The binder covers a surface built mainly from β-strands on a Tat pathway signal sequence domain protein. This surface offers exposed backbone groups and a patch of methionine, valine and phenylalanine side chains, with acidic and basic residues nearby.

Target sequence: MRFSQIAAAYATALLMAGTAPAQSQQETPHISLELNKLEASGTACRLSFVMENRSSQDIDAASYEIVVFGKNDVINQMSVFDFGVLPQDKTIVRQFELSNLTCEGTGKLLINGPAGCSTEFVSGHCTTPLSLQSQTSVSLIQ

Starting minibinder, 64 residues: MKLKIQQRGKRVYLQGYIDDGFQKNASIAPKSEEEALKEFKKIKEDFKEGKFDPDEYFKNQHNV

This is the structural model for those sequences.
């Protein structure tokens, strides 16, 4: 009786522990940022981003400094993209239009760092890591 | 239109809020930080006085 009860309890505990990878399904807090679409708009290029706030908090003012590269990895321009409010666990779409750069002439975008952050103001995006994706020919890097 | 203007070093950044979730973006890169501050103040004054012309800065033009 003692050995069979111990063995049964041990096997049950092992089965529960054997599925331990729940940690691999629980992502670290992050902001997902996907460059989803490029649309020509005259001499401008309209960028559509799909975003999800997978952090532990609502984010009131997510803003980032962007370096835009042309096709030859030459800096074309710099910008500040204000993604605005990112509610927790919501998927949102934000659009930006870059003047004087065609979509075909766009090489890659560098997220150069968070904007609107100081010692006096630290929004959640200032310390929350980004996970970057692109569904387009334009790379999104950091 | 709502306009946000920032000076960062030698650059002046303009963010035009057009619709919910849609922003036009432009920047100016004068030769010096002092010239950037001058441009920043000019744009800010023009916007306050109703003289700001978005088409001058946010070229979303079919007419290049």

Initially, binder strand 3 pairs with the target backbone at Gln95 and Glu97, while strand 2 lies over the target segment from Met78 to Asp82. Every outcome here rests on a computed assessment of the interface in a predicted structure; neither structures nor outcomes are measured. Each step adds substitutions to the current lead, the best design so far, and is compared with it.

## Step 1: D20E+N25P

D20E+N25P is strongly disfavored by the calculation. In the starting design, binder Asn25 hydrogen-bonds to the backbone of target Val80 and Glu97 and rests against Phe81, whereas binder Asp20 has no stable partner. The variant cannot be placed reliably, so neither substitution can be singled out, and both are dropped.

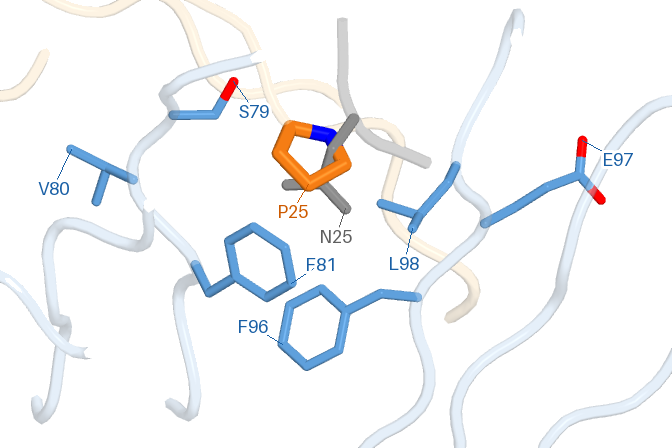
N25P near target Val80, Phe81 and Glu97, with the old side chain gray, the new one orange and target residues blue. Each close-up shows one of several predicted models, with close polar atoms joined by dashes; a bond that most other predictions lack is treated as absent in the text.

## Step 2: G21L+F58Y

For G21L+F58Y, the calculation strongly disfavors the change. Binder loop residue Gly21 normally pairs with the backbone of target Gln95, and Phe58 in binder helix 2 grazes target Ser99. Added bulk at either site may be responsible, but there is no dependable model of the complex to inspect.

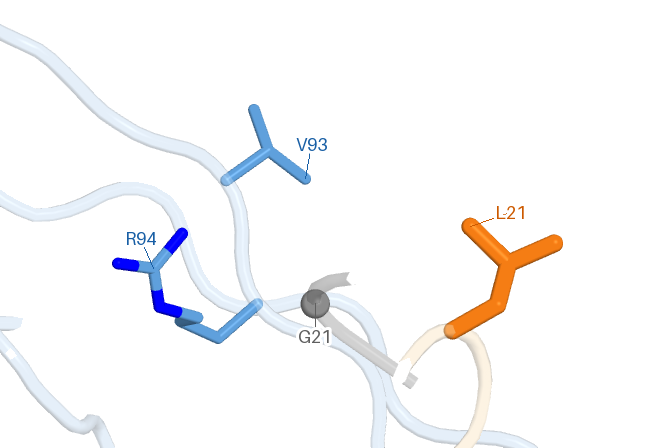
G21L overlaid on the earlier pose, beside target Val93 and Arg94.

## Step 3: Y57F+K59H

Y57F+K59H, both in binder helix 2, is disfavored. Position 57 loses a marginal contact with target Ser99, while His59 brushes target Ser99 and Asn100 much as the lysine does. These small differences do not explain the result.

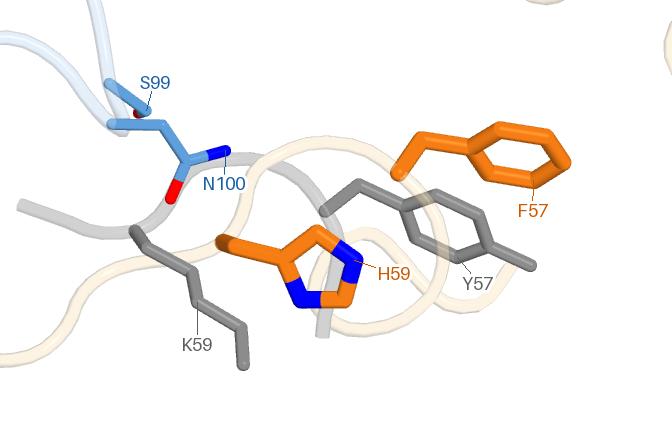
K59H and Y57F near target Ser99 and Asn100.

## Step 4: R8L+K59Y+Q61F

The combination R8L+K59Y+Q61F is strongly disfavored and yields no reliable pose. Leucine cannot reproduce the salt bridge from Arg8 in binder strand 1 to target Glu65, which may contribute. However, binder Lys59, which skims target Ser99 and Asn100, also changes, as does binder Gln61, whose backbone bonds to target Thr43.

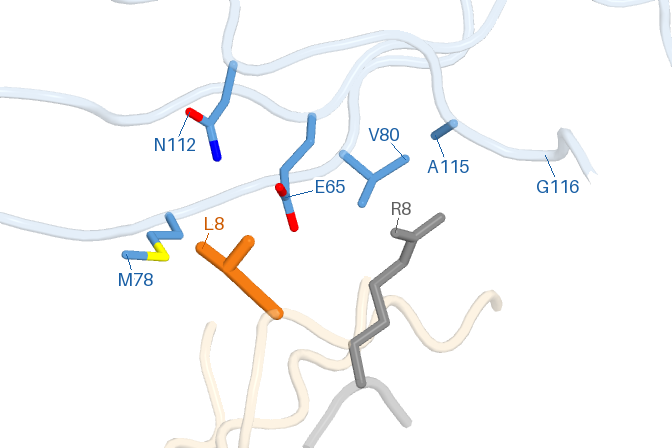
R8L overlaid on the earlier pose, near target Glu65 and Met78.

## Step 5: R11F+Q23I+N60G

R11F+Q23I+N60G gives a strongly disfavored variant of uncertain placement. In the current lead, binder Arg11 and Asn60 lie against target Met78 and Ala44, respectively. Binder Gln23, in strand 3, pairs with target Gln95 and Glu97 and extends its side chain to the Asp82 backbone. Isoleucine cannot make that last hydrogen bond, a plausible cost.

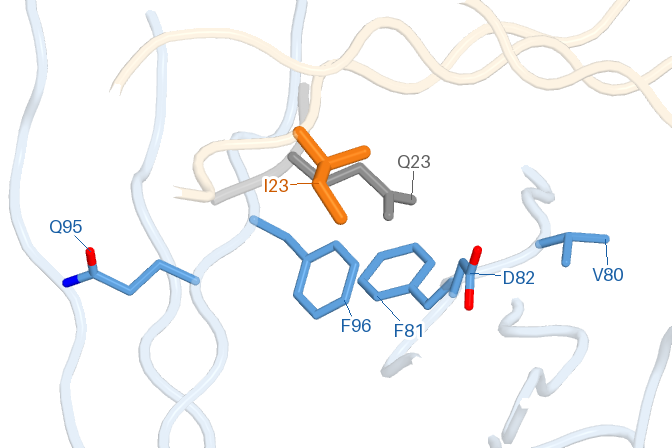
Q23I among target Asp82, Gln95 and Phe96.

## Step 6: Y13R+Q23F

Given Y13R+Q23F, the calculation strongly disfavors the variant and finds no convincing pose. Tyr13 in binder strand 2 covers target Met78, Ser79 and Val80, a patch that may suit a ring better than a charged chain. Phenylalanine at binder position 23 also cannot hydrogen-bond to target Asp82 through its side chain. The starting design remains the current lead.

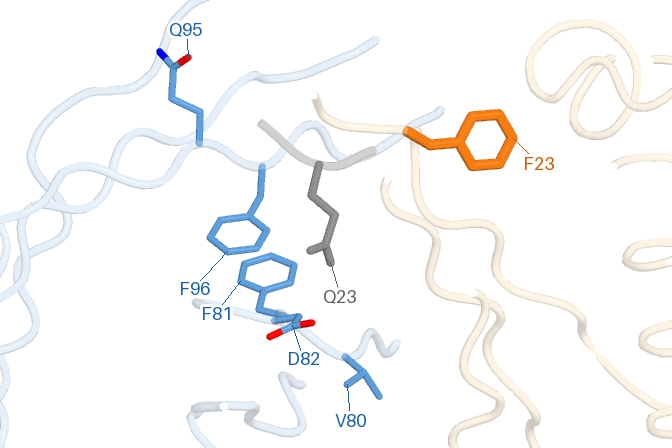
Q23F overlaid on the earlier pose, near target Asp82 and Phe96.

## Step 7: Q6F+D20E+G21D

Q6F+D20E+G21D is favored by the calculation and becomes the current lead. Phe6 in binder strand 1 packs against target Val80, which the glutamine only grazes, although binder Gln15 gives up its own packing there. Binder Asp21 keeps the backbone bond to target Gln95 and adds a salt bridge to Arg94, which binder Glu20 now lightly touches. Both nonpolar coverage and charge pairing may help, but their contributions cannot be separated.

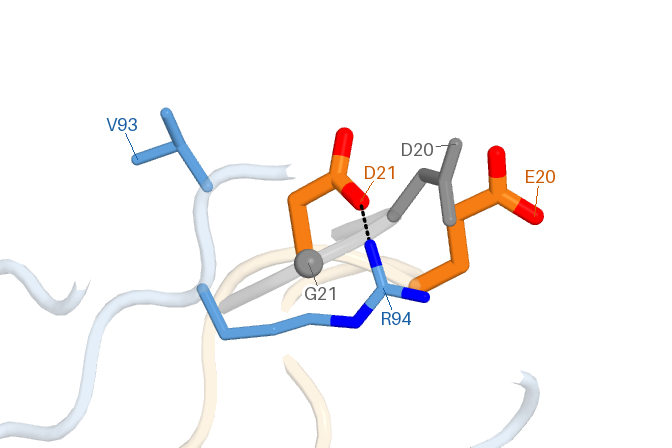
G21D and D20E beside target Val93 and Arg94.

## Step 8: F22N+F58Y

F22N+F58Y is strongly disfavored, with no trustworthy docked arrangement. Phe22 in binder strand 3 lies across target Arg46, Gln95 and Glu97. These polar side chains have aliphatic stems, which a ring probably covers better than asparagine. F58Y, also present in step 2, could contribute too.

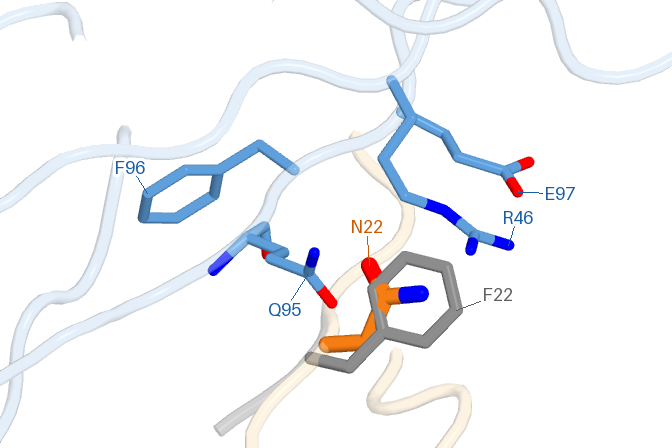
F22N near target Arg46, Gln95 and Glu97.

## Step 9: F22S+F58S+V64I

Introducing F22S+F58S+V64I leaves the design strongly disfavored and its pose unresolved. Serine removes the ring that covers target Arg46, Gln95 and Glu97. Binder Phe58 only skims the target and Val64 has no persistent contact, so any effect of replacing them may act through the binder's own fold.

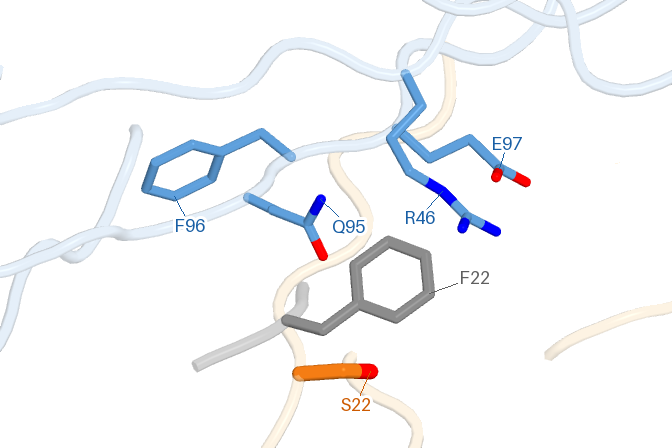
F22S overlaid on the earlier pose, near target Arg46, Gln95 and Glu97.

## Step 10: N25P+Y57F

With N25P+Y57F, the calculation favors the variant, and both substitutions are carried forward. Binder Pro25 gives up the asparagine's hydrogen bonds to target Val80, Glu97 and Ser99 but contacts Phe96 as well as Phe81, a plausible home for its nonpolar ring. Binder position 57 stays off the interface. Elsewhere, the backbones of binder Ala26 and Phe58 gain bonds to target Ser79 and Ser99, respectively, binder Asn63 meets target Gln77, and binder Tyr13 leaves target Met78.

Both substitutions appear in earlier disfavored variants, so their effects seem to depend on the accompanying sequence.

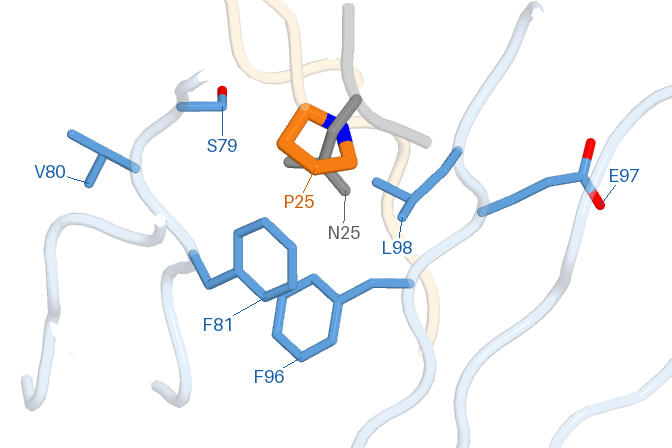
N25P beside target Phe81 and Phe96.

## Step 11: F22M+N63Y

F22M+N63Y is strongly disfavored by the calculation. Binder Met22 still meets target Arg46 and Gln95 but not Glu97, and binder Phe58 loses its bond to target Ser99. New packing by binder Tyr63 on target Asn76, and by binder Tyr13 on target Glu65 and Met78, apparently does not compensate.

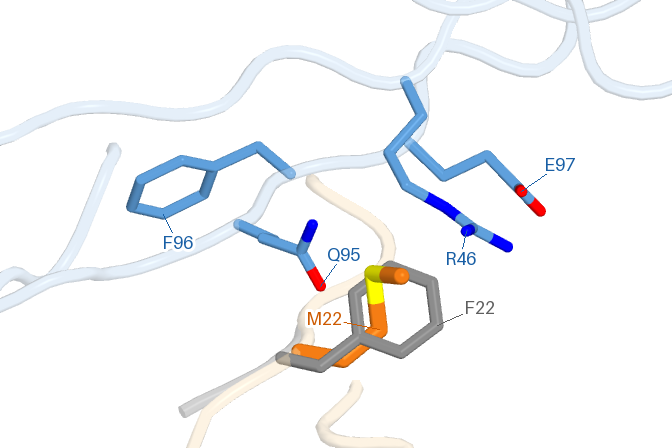
F22M near target Arg46, Gln95 and Glu97.

## Step 12: R11Y+H62Y

The pair R11Y+H62Y is strongly disfavored. Binder Tyr11 loses the arginine's contact with target Met78, while binder position 62 goes from grazing target Asn100 to resting on Gln77. Hydrogen bonds from the binder backbone to target Ser79, Ser99 and Asn100 disappear, suggesting a wider shift in fit.

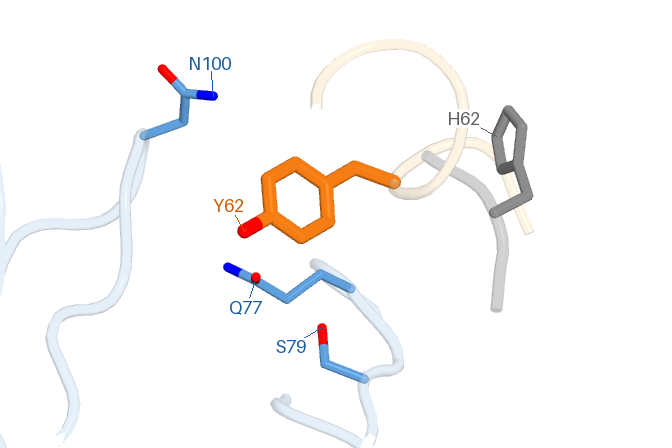
H62Y near target Gln77 and Asn100, with the old binder overlaid on the new pose.

## Step 13: Y13F+S27A+Q61L

For Y13F+S27A+Q61L, the calculation disfavors the change. Binder Phe13 still covers target Ser79 and Val80 but lacks the tyrosine's bond to Glu65, and binder Ala27 loses the serine's bond to the target Met78 backbone. The missing hydroxyls probably matter, since binder Leu61 keeps its backbone bond to target Asn100 and adds contact with Ser99.

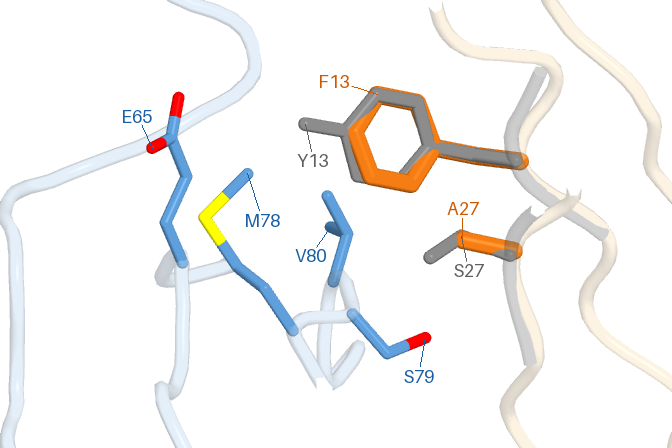
Y13F and S27A near target Glu65, Met78 and Val80.

## Step 14: E20I+K24F+F58W

E20I+K24F+F58W produces a strongly disfavored design that cannot be positioned with confidence. It removes the charge that pairs binder Lys24 with target Glu97, as well as an acid near target Arg94. It also enlarges binder residue 58, whose backbone bonds to target Ser99. Any of these could contribute.

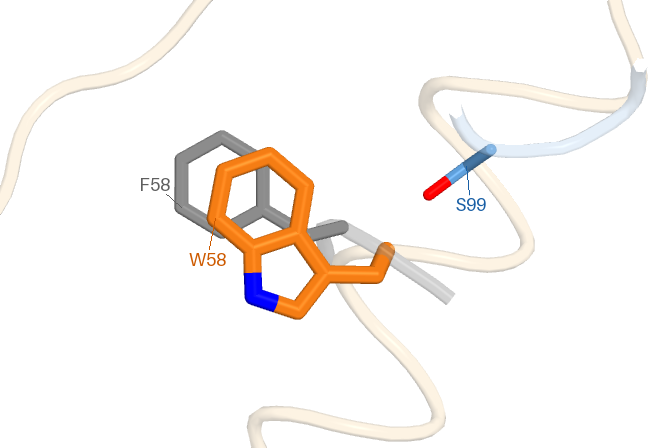
F58W overlaid on the earlier pose, beside target Ser99.

## Step 15: E20D+Q61N

E20D+Q61N is strongly disfavored, and no reliable complex emerges. Each binder loop residue shortens by just a methylene. Because Glu20 only brushes target Arg94 and binder Gln61 bonds to target Asn100 through its backbone, the contacts do not account for so large an effect.

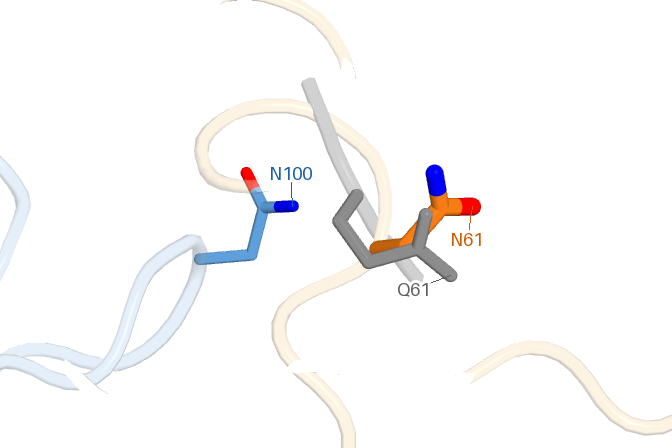
Q61N overlaid on the earlier pose, beside target Asn100.

## Step 16: Q15N+D55E

The pair Q15N+D55E is favored and joins the current lead. Asn15 in binder strand 2 keeps the hydrogen bond to the target Val80 backbone with a shorter side chain, and position 55 in binder helix 2 still has no stable target contact. Binder Ala26 loses its bond to target Ser79. The contacts leave the gain unexplained.

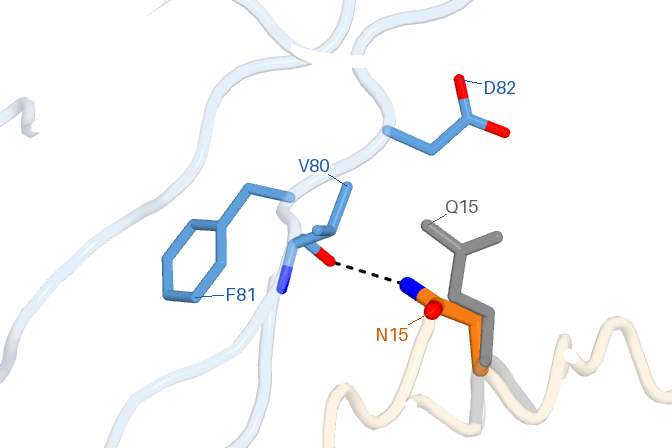
Q15N near target Val80, Phe81 and Asp82.

## Step 17: R11K+D21S+F22L

Together, R11K+D21S+F22L are strongly disfavored. Binder Lys11 still meets target Met78, but binder Ser21 loses the salt bridge to target Arg94 while keeping its backbone pairing. Binder Leu22 exchanges contact with target Glu97 for Phe96. These changes may outweigh the extra packing gained elsewhere on target Glu65 and Asp82.

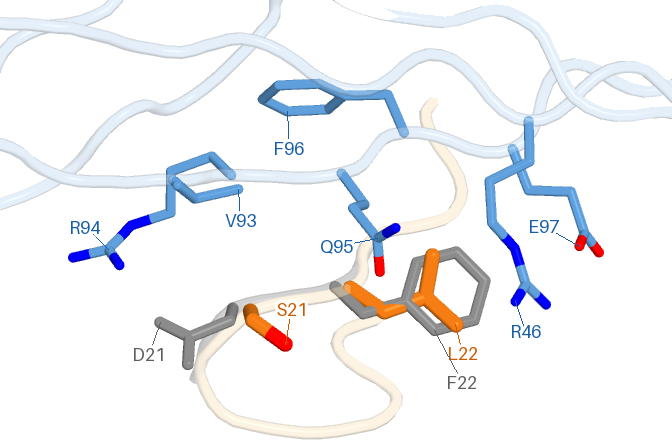
F22L and D21S near target Arg46, Arg94 and Glu97.

## Step 18: Q23R+K24R

With Q23R+K24R, the calculation strongly disfavors the variant. Binder Arg23 preserves the glutamine's hydrogen bonds but brings positive charge close to target Arg94, and binder Arg24 loses the lysine's salt bridge to target Glu97. Poorer charge matching is a likely cause, alongside lost backbone bonds to target Ser99 and Asn100.

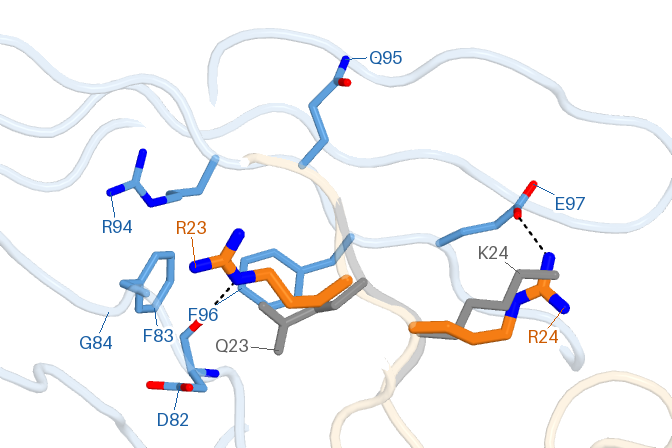
Q23R and K24R near target Asp82, Arg94 and Glu97.

## Step 19: Y13N+F58Y

Y13N+F58Y is strongly disfavored and has no dependable pose. Asparagine is probably too short to replace binder Tyr13 in both covering target Ser79 and Val80 and reaching Glu65. F58Y, where the binder backbone bonds to target Ser99, is again paired with another substitution, so its share is unknown.

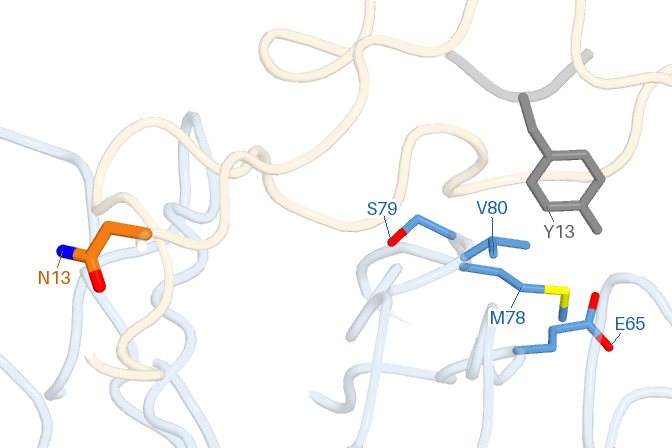
Y13N overlaid on the earlier pose, near target Glu65, Ser79 and Val80.

## The best design and what the predictions favor

The step 16 design is the best overall and is strongly favored over the start, with a confidently predicted interface. It carries Q6F+Q15N+D20E+G21D+N25P+D55E+Y57F.

Final sequence: MKLKIFQRGKRVYLNGYIDEDFQKPASIAPKSEEEALKEFKKIKEDFKEGKFDPEEFFKNQHNV

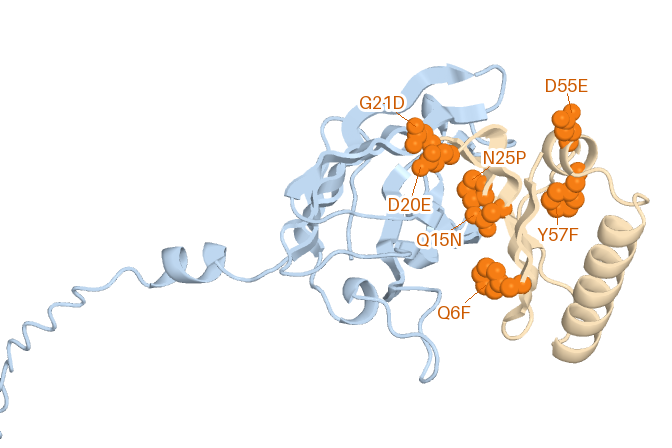
The final complex, with the target pale blue, the binder pale orange and side chains that differ from the start as orange spheres.

The predictions favor a binder whose strand 3 and preceding loop pair with the target backbone at Gln95 and Glu97. Along this stretch, they prefer an acid at 21 for target Arg94, phenylalanine at 22 across target Arg46, Gln95 and Glu97, a neutral amide at 23 for the target Asp82 backbone, and lysine at 24 for target Glu97. In this background, proline at 25 suits target Phe81 and Phe96, and a hydroxyl at 27 reaches the target Met78 backbone.

On the binder's other strands, the favored design places Phe6 and Tyr13 over target Val80, with the tyrosine hydroxyl reaching target Glu65. The long side chain of binder Arg11 covers target Met78, while binder Asn15 and Tyr17 hydrogen-bond to target Val80 and Asp82, respectively. Near the binder's C-terminus, backbone groups at 58, 61 and 64 engage target Ser99, Asn100 and Asn76.

The predictions argue against replacing binder Phe22 or Phe58, removing the hydroxyls at 13 and 27, breaking the salt bridges at 21 and 24, or placing positive charge beside target Arg94. Because every step combines substitutions, each of these preferences remains an inference.